# Nanobody substitutions against the RCK domain of RB4869

The target is the RCK C-terminal domain of RB4869, an uncharacterized transporter from Rhodopirellula baltica.

Target sequence: GQSSAEIAESNSIGRRVVRIANPVVSGKRPSDIVAFADSPCQMSRVQREGRWRPTPPDYQFEIGDDVMLVGGASEIRRVSETLGE

Starting nanobody, numbered sequentially along the chain: DVQLVESGGGLVHPGGSLRLSCAASGRTLSLYFEGWFRQAPGKDREFVAAIRWSTGITYYADSVQGRFTISRDNDKNSVYLQMNSLKPEDTAVYYCAAIRLSPYRGRRELSIYWGRGTQVTVSS

The two are predicted to dock like this:
């Protein structure tokens, strides 16, 4: 179920760290994912093994990466589900 | 500590069908995703299909959508890939893959296991 915090988050710009676990995105760029192509949800930073860095322009998803999403709560939730949350 | 064994590969004419099987053994109770990748000569390994273990939700690469179907048999700890309307571009070694996600206080651990692969050749 949805918590009050999740409902409040859906009405504002937010950020969320998501661990990549869905094999469907493996090897794809964010532009290859419909949720990113259709909405202003940005992936500002990525980390692998604890080192955060700005998302490279040619980034491709790897299972086990953490990504920081920035955008509206509903966009973040939709993208997060696709990434394996 | 998860072992994956693929079977069912072979040679088939264009338009034909094959069914791949992936039997999992070992520590299979905490699987998160299970699925198939493939690798053609000179190309990178690419995603084909996956199933989320807890919900049964399935995912497919665009190139196989509508032609391939992934399913599972919980009793046999097995996942299947039914491949219909096969095309020469489906020729590849197909690998079964499994992802375990084990929660740990303050972090998650993610392990990927691969089978040895089974050859699928679609040719006249």
């Amino acid at each position: 179920g949805q918590s009050s915090a999740e409902i409040a988050e859906s009405n504002s710009i937010g950020r969320r760290v998501v661990r990549i676990a869905n094999p469907v995105v493996s090897g794809k760029r964010p532009s290859d994912i419909v949720a990113f192509a259709d909405s202003p949800c940005q992936m500002s930073r990525v980390q692998r093994e604890g080192r955060w860095r700005p998302t490279p322009p040619d980034y491709q998803f790897e299972i086990g990466d953490d990504v920081m999403l920035v955008g509206g709560a509903s966009e973040i939730r939709r993208v997060s589900e696709t990434l394996g949350e | 500590d998860v072992q994956l064994v693929e079977s069912g590969g072979g040679l088939v004419h264009p338009g034909g069908s094959l069914r791949l099987s992936c039997a999992a053994s070992g520590r299979t109770l905490s699987l998160y995703f299970e699925g198939w990748f493939r690798q053609a000569p000179g190309k990178d390994r690419e995603f084909v299909a996956a199933i989320r273990w807890s919900t049964g939700i399935t995912y497919y690469a665009d190139s196989v959508q509508g032609r391939f179907t992934i399913s599972r048999d919980n009793d046999k700890n097995s996942v299947y890939l039914q491949m219909n309307s096969l095309k020469p571009e489906d020729t590849a070694v197909y690998y079964c893959a499994a992802i375990r996600l084990s929660p740990y206080r303050g972090r998650r651990e993610l392990s990927i296991y691969w089978g040895r692969g089974t050859q699928v050749t679609v040719s006249s």

Nothing was measured in a lab, so every structure and outcome here is a computed prediction.

## Design 1: A50L and I112W

Both substitutions enlarged a hydrophobic side chain on the binder. Ala50 in CDR2 had rested against the target's Pro23, and Ile112 in CDR3 against the target's Ile63.

The pair was predicted to be very harmful, and the starting nanobody stayed in place. No reliable binding pose emerged. Leucine may have been too large for the space beside Pro23, or tryptophan too large beside Ile63, but the two effects could not be separated.

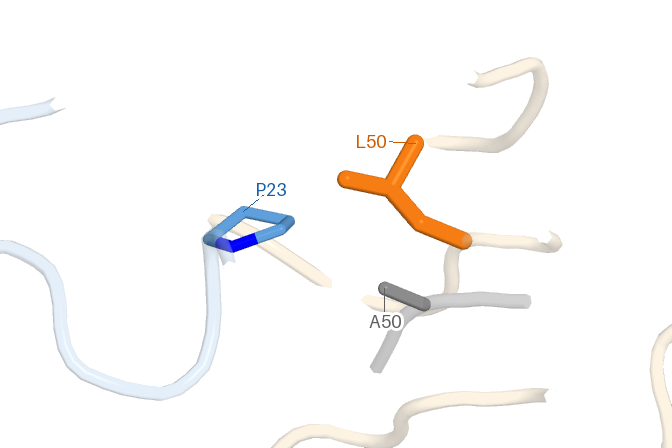
A50L beside target Pro23, with the old side chain in gray, the new one in orange and the target in blue. In every panel, a dashed line is a polar contact in that particular model; some don't hold up in repeat predictions, and the text doesn't count them.

## Design 2: Y32S and L101K

The binder's Tyr32 in CDR1 had touched target Ala21 and hydrogen-bonded to the backbone of target Gly84. Leu101 in CDR3 had made no consistent contact.

Together the substitutions were predicted to be very helpful, and both were carried forward in the new best design so far. Ser32 hydrogen-bonded to target Glu85, and Lys101 lay against the same residue. The binder's unchanged Arg52 also gained hydrogen bonds to the backbone of Gly84 and Glu85. Removing the bulky tyrosine may have let this end of the target settle closer, and lysine suits an acidic neighbor, though neither substitution was tested alone.

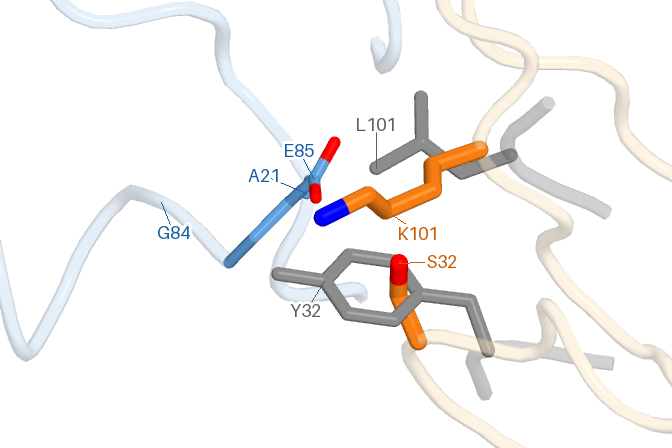
Y32S and L101K with target Ala21, Gly84 and Glu85.

## Design 3: K101L and I112L

This design returned binder position 101 to leucine, replacing the lysine that lay against target Glu85. It also swapped Ile112, the partner of target Ile63, for its isomer.

The prediction was that this was harmless, with no gain, so the best design so far was unchanged. Leu101 touched target Arg19, while Leu112 had no regular partner. The binder's Ile99 picked up target Ala21, and its Leu110 picked up Gly64. Lys101 therefore looked dispensable, although these new contacts may have compensated for its loss.

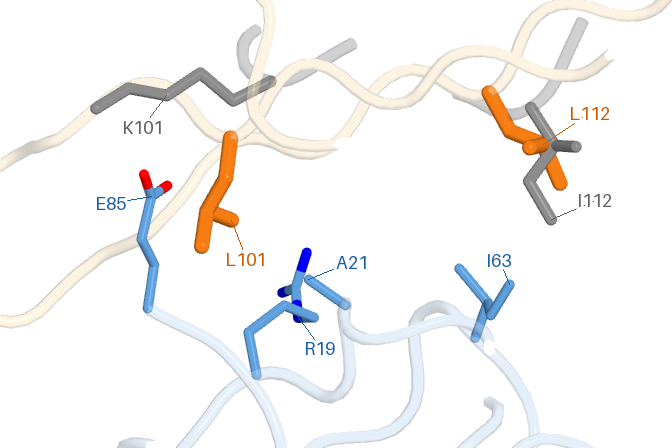
K101L and I112L with target Arg19, Ala21, Ile63 and Glu85.

## Design 4: S32E and L110K

The binder's Ser32 had hydrogen-bonded to target Glu85, and Leu110 in CDR3 had lain across target Arg19, Ala21 and Glu85. Both became charged residues.

This combination was predicted to be strongly harmful and was dropped. In a shifted pose, Glu32 only grazed Ala21 and Gly84, and Lys110 found no lasting contact. The binder's Lys101 also left Glu85, and its Arg108 lost a backbone hydrogen bond to Arg19. Like charges offer a plausible explanation at either site, since glutamate was placed near Glu85 and lysine near Arg19.

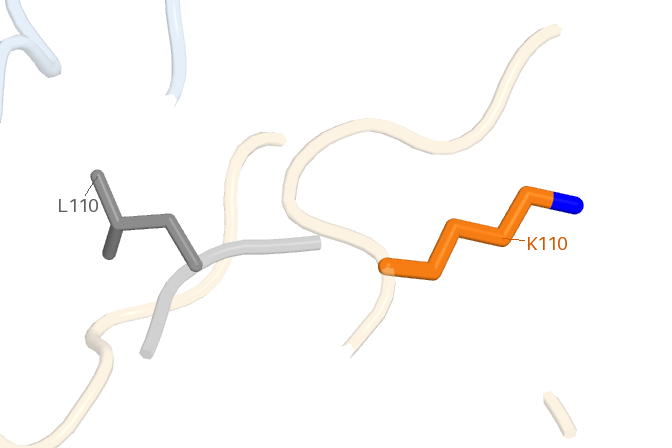
L110K with the old binder laid onto the new pose, where no target residue is close enough to be drawn.

## Design 5: Y104I and I112L

In CDR3, the binder's Tyr104 had no consistent target contact, while Ile112 sat against target Ile63.

Replacing them was predicted to be harmless but no improvement, and neither substitution was kept. Neither Ile104 nor Leu112 engaged the target steadily, and the hydrogen bond from binder Ser32 to target Glu85 disappeared. That bond and the contact from position 112 both seemed to contribute little.

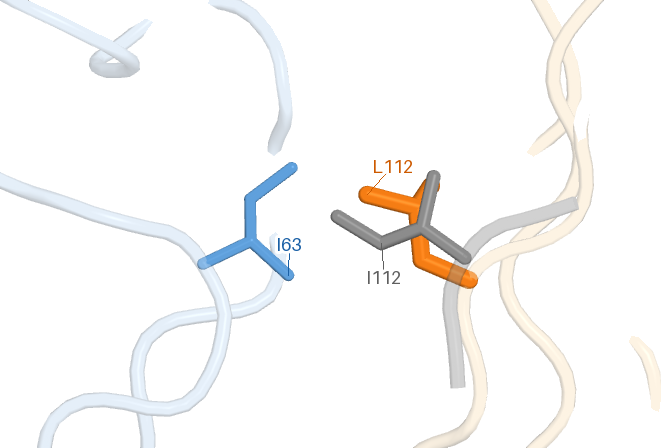
I112L beside target Ile63.

## Design 6: R52N

The binder's Arg52 in CDR2 had hydrogen-bonded to the backbone of target Glu81, Gly84 and Glu85, at the end of a helix and just beyond it.

Asparagine here was predicted to be harmful, so arginine stayed. Asn52 made no stable contact, and binder Ser32 lost its hydrogen bond to Glu85. The binder's Lys101 moved from Glu85 to Ala21 and the Gly84 backbone, and its Phe33 touched Gly84, without making up the loss. The C-terminal end of a helix exposes carbonyl oxygens that suit a long, positively charged hydrogen-bond donor. Asparagine probably lacked both the reach and the charge.

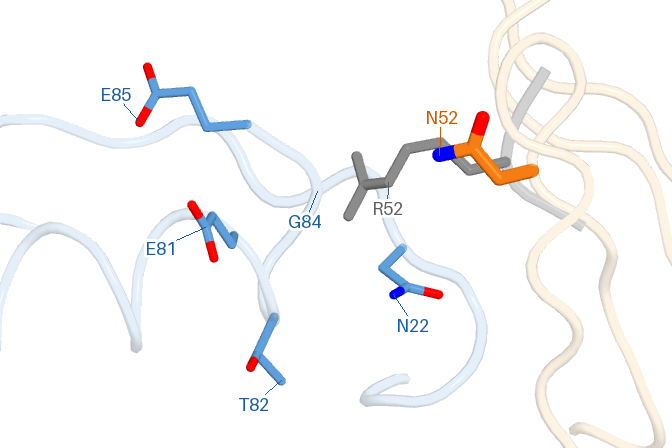
R52N with target Asn22, Glu81, Thr82, Gly84 and Glu85.

## Design 7: R52Y and R108K

Two binder arginines were replaced: Arg52, which had bonded to the backbone of target Glu81, Gly84 and Glu85, and Arg108 in CDR3, which had a backbone hydrogen bond to target Arg19.

The model predicted a very harmful effect, and the design was set aside. Tyr52 had no steady partner, and Lys108 only brushed Arg19. Binder Ser32 and Lys101 again lost their interactions with Glu85. The resemblance to R52N suggested that a neutral ring could not stand in for arginine either, although R108K may have added to the damage.

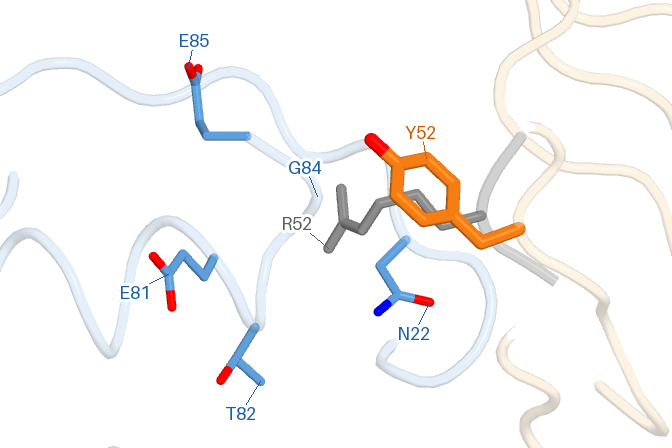
R52Y with target Asn22, Glu81, Thr82, Gly84 and Glu85.

## Design 8: I112Y

Binder Ile112, which rested against target Ile63, became tyrosine.

This was predicted to be harmless, with no advantage, and isoleucine was retained. Tyr112 kept the Ile63 contact, while the hydrogen bond between binder Ser32 and target Glu85 dropped out. Position 112 apparently had room for an aromatic ring. That made A50L the likelier problem in design 1, although tryptophan is larger than tyrosine.

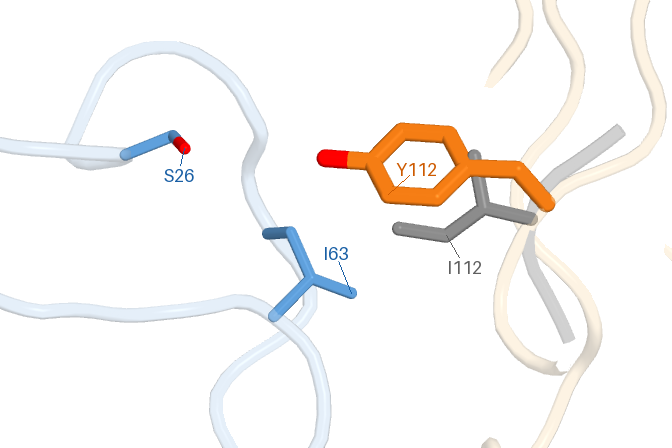
I112Y with target Ser26 and Ile63.

## Design 9: I99R and R108I

The binder's Ile99 in CDR3 had sat against target Pro23 and Ile63, and Arg108 had made its backbone hydrogen bond to target Arg19.

Exchanging their residue types was predicted to be severely harmful, and the exchange was discarded. The model could not place the nanobody with confidence. Pushing a long, charged arginine into the hydrophobic patch of Pro23 and Ile63 was a likely cause, but the loss of Arg108 could also have mattered.

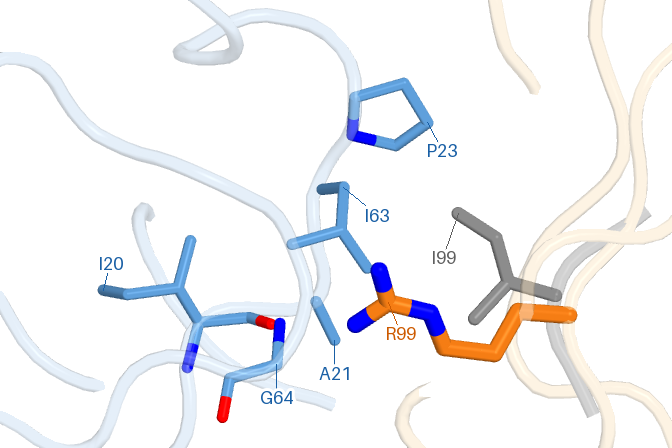
I99R laid onto the earlier design's pose, with target Ile20, Ala21, Pro23, Ile63 and Gly64.

## Design 10: E109Q

The binder's Glu109 in CDR3 had made only glancing contact with target Arg19.

Neutralizing it was predicted to be harmless and left the best design so far as it was. Gln109 touched Arg19 just as lightly. Despite their opposite charges, Glu109 and Arg19 had probably not formed an important pair.

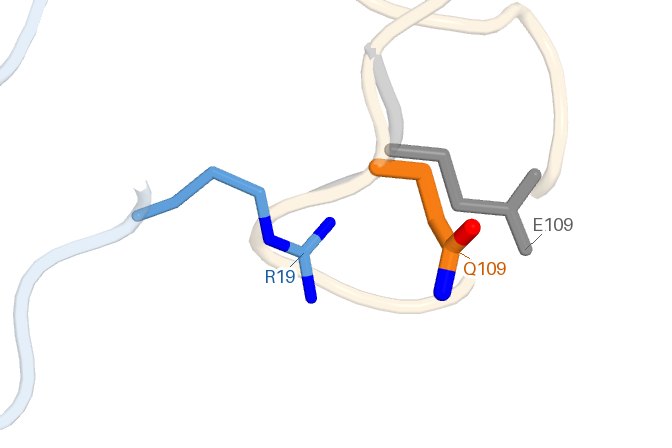
E109Q beside target Arg19.

## Design 11: I99V

This substitution removed one carbon from binder Ile99, which touched target Pro23 and Ile63.

It was predicted to be helpful, and Val99 joined Ser32 and Lys101 in the best design so far. The pose shifted, with Val99 now against Ala21 and Ile63. The binder's Ser102 gained a backbone hydrogen bond to target Glu85, and its Arg108 formed a salt bridge with target Glu62. In exchange, the Ser32 hydrogen bond was lost, as were the links from Arg108 and binder Leu110 to target Arg19. Valine kept the branched, hydrophobic character, and its smaller size may have let CDR3 seat more comfortably.

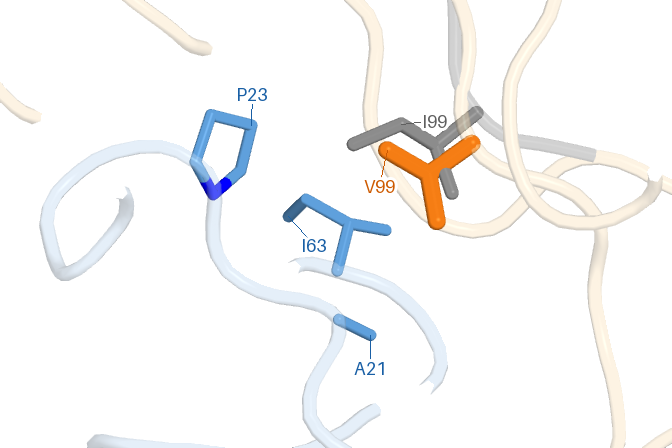
I99V with target Ala21, Pro23 and Ile63.

## Design 12: P103R and I112L

In CDR3, the binder's Pro103 had lightly touched target Arg19 and Glu85, and Ile112 had rested against target Ile63.

These substitutions were predicted to be harmful and were not kept. Arg103 had no consistent contact, and Leu112 only skimmed Ile63. The pose shifted so that binder Arg108 and Leu110 returned to Arg19, while the Glu62 salt bridge and the Ser102 hydrogen bond were lost. Since I112L had been tolerated in earlier pairs, suspicion fell on P103R, which removed a residue that restrains loop shape.

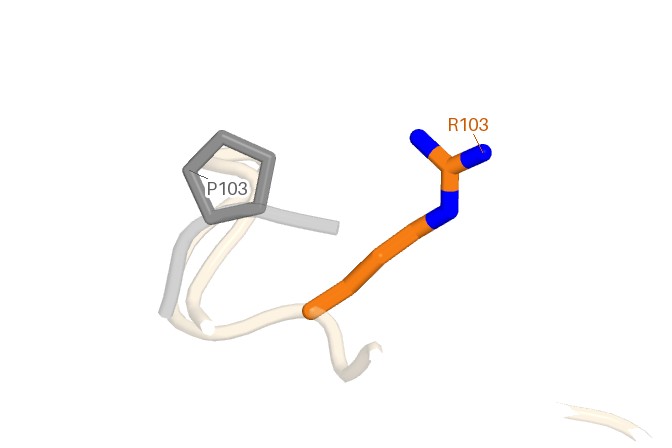
P103R with the old binder laid onto the new pose, where no target residue is near enough to be drawn.

## Design 13: R100Q and S102T

The binder's Arg100 in CDR3 had just grazed target Glu85, and nearby Ser102 had a backbone hydrogen bond to it.

A strongly harmful effect was predicted, so both original residues stayed. Neither Gln100 nor Thr102 held on to the target. The pose shifted, and binder Arg108 again traded Glu62 for Arg19. Losing a positive charge near Glu85 may have weakened the attraction, or threonine's branching may have disturbed the loop.

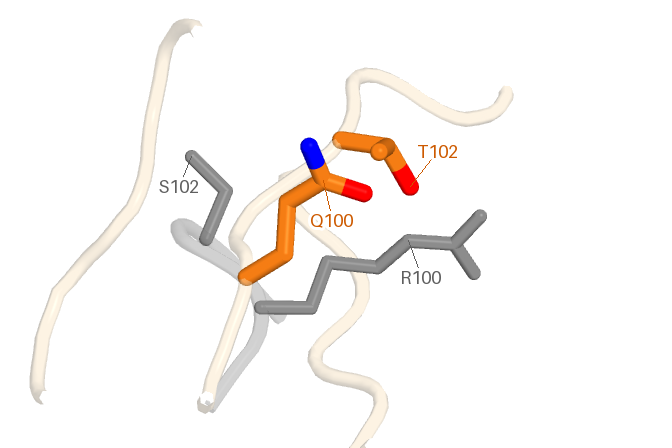
S102T and R100Q with the old binder laid onto the new pose, and no target residue within drawing range.

## Design 14: P103R

Here the only substitution was at binder Pro103, with its faint contacts to target Arg19 and Glu85.

Alone, P103R was predicted to be very harmful, and proline was retained. There was no trustworthy pose. Such light contacts could hardly explain the loss, so proline probably mattered for the shape of CDR3, and arginine may also have been repelled by Arg19. The contacts did not reveal why the damage was milder alongside I112L.

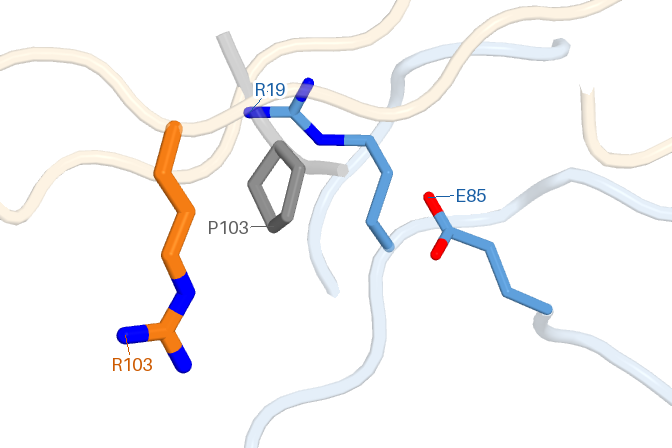
P103R laid onto the earlier design's pose, with target Arg19 and Glu85.

## Design 15: F33L and P103K

The binder's Phe33 in CDR1 had covered target Ala21, Asn22 and Pro23, while Pro103 sat at the fringe of target Arg19 and Glu85.

This pair was predicted to be highly harmful and was not carried forward. Again no dependable pose was found. Leucine offers less flat surface than phenylalanine, but lysine repeated the swap of proline for a flexible, positive residue, which may have been enough by itself.

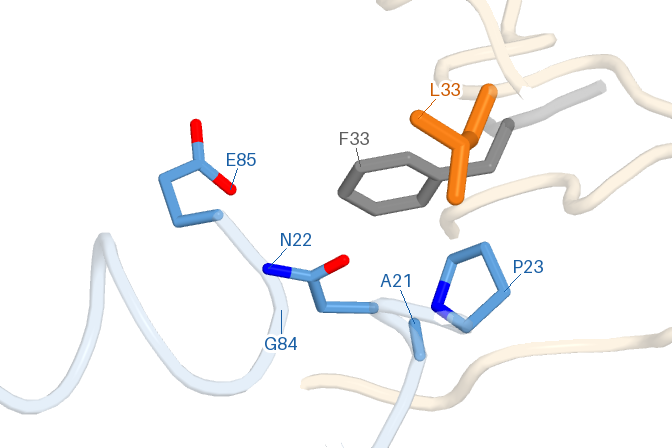
F33L with target Ala21, Asn22, Pro23, Gly84 and Glu85.

## Design 16: R105G

Glycine replaced the binder's Arg105 in CDR3, which had only brushed target Arg19.

The substitution was predicted to be harmless, without improving on the best design so far. Gly105 made no steady contact. In a shifted pose, binder Ser32 regained its hydrogen bond to target Glu85, and binder Leu110 returned to Arg19 and Ala21. The Ser102 hydrogen bond and the Arg108 salt bridge disappeared, suggesting that other contacts could replace them.

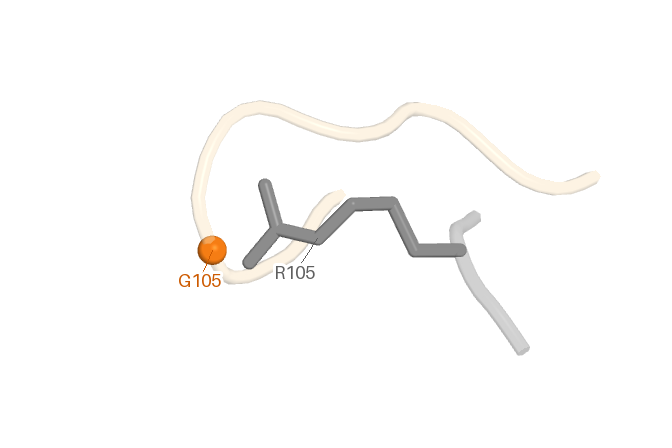
R105G with the old binder laid onto the new pose, where no target residue lies close enough to be drawn.

## What this target wants from a binder

The overall best was design 11, carrying Y32S, L101K and I99V. It was predicted to be far better than the start, with a moderately confident interface.

Final sequence: DVQLVESGGGLVHPGGSLRLSCAASGRTLSLSFEGWFRQAPGKDREFVAAIRWSTGITYYADSVQGRFTISRDNDKNSVYLQMNSLKPEDTAVYYCAAVRKSPYRGRRELSIYWGRGTQVTVSS

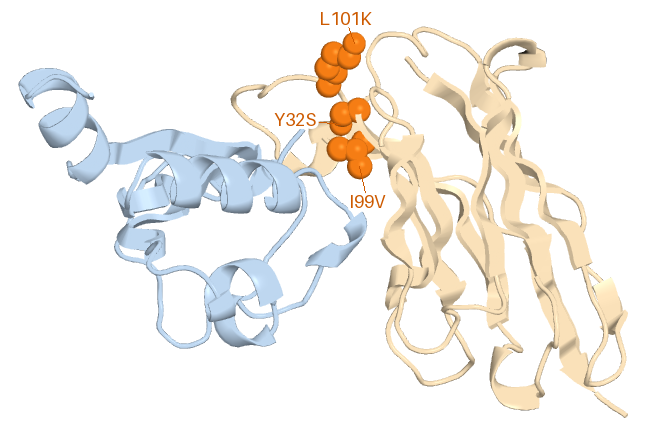
The final complex, with the target in pale blue, the binder in pale orange and the side chains that differ from the start as orange spheres.

The predictions favored a close, largely hydrophobic fit over the target's Ala21 to Val24 and Ile63. Binder Phe33, Phe37, Phe47 and Ala50 surrounded Pro23, and Tyr59 covered Asn22 and Val24, though none of these was varied alone. At position 99, valine was preferred to isoleucine, while position 112 accepted isoleucine, leucine or tyrosine.

At the target's Glu81 to Glu85, the predictions favored arginine at binder position 52 to bond with the backbone, and probably a small, uncharged residue at 32. In CDR3 they favored keeping Pro103 and the combination of Arg100 and Ser102. Arg108 bridged to target Glu62, although that bond seemed replaceable, and positions 101, 104, 105 and 109 appeared tolerant.

The clearest things to avoid were shortening Arg52 and replacing Pro103 with a positive residue. On the weaker evidence of paired substitutions, the predictions also disfavored extra bulk at 50, a charge at 99 or 110, and an acidic residue at 32 facing the target's Glu85.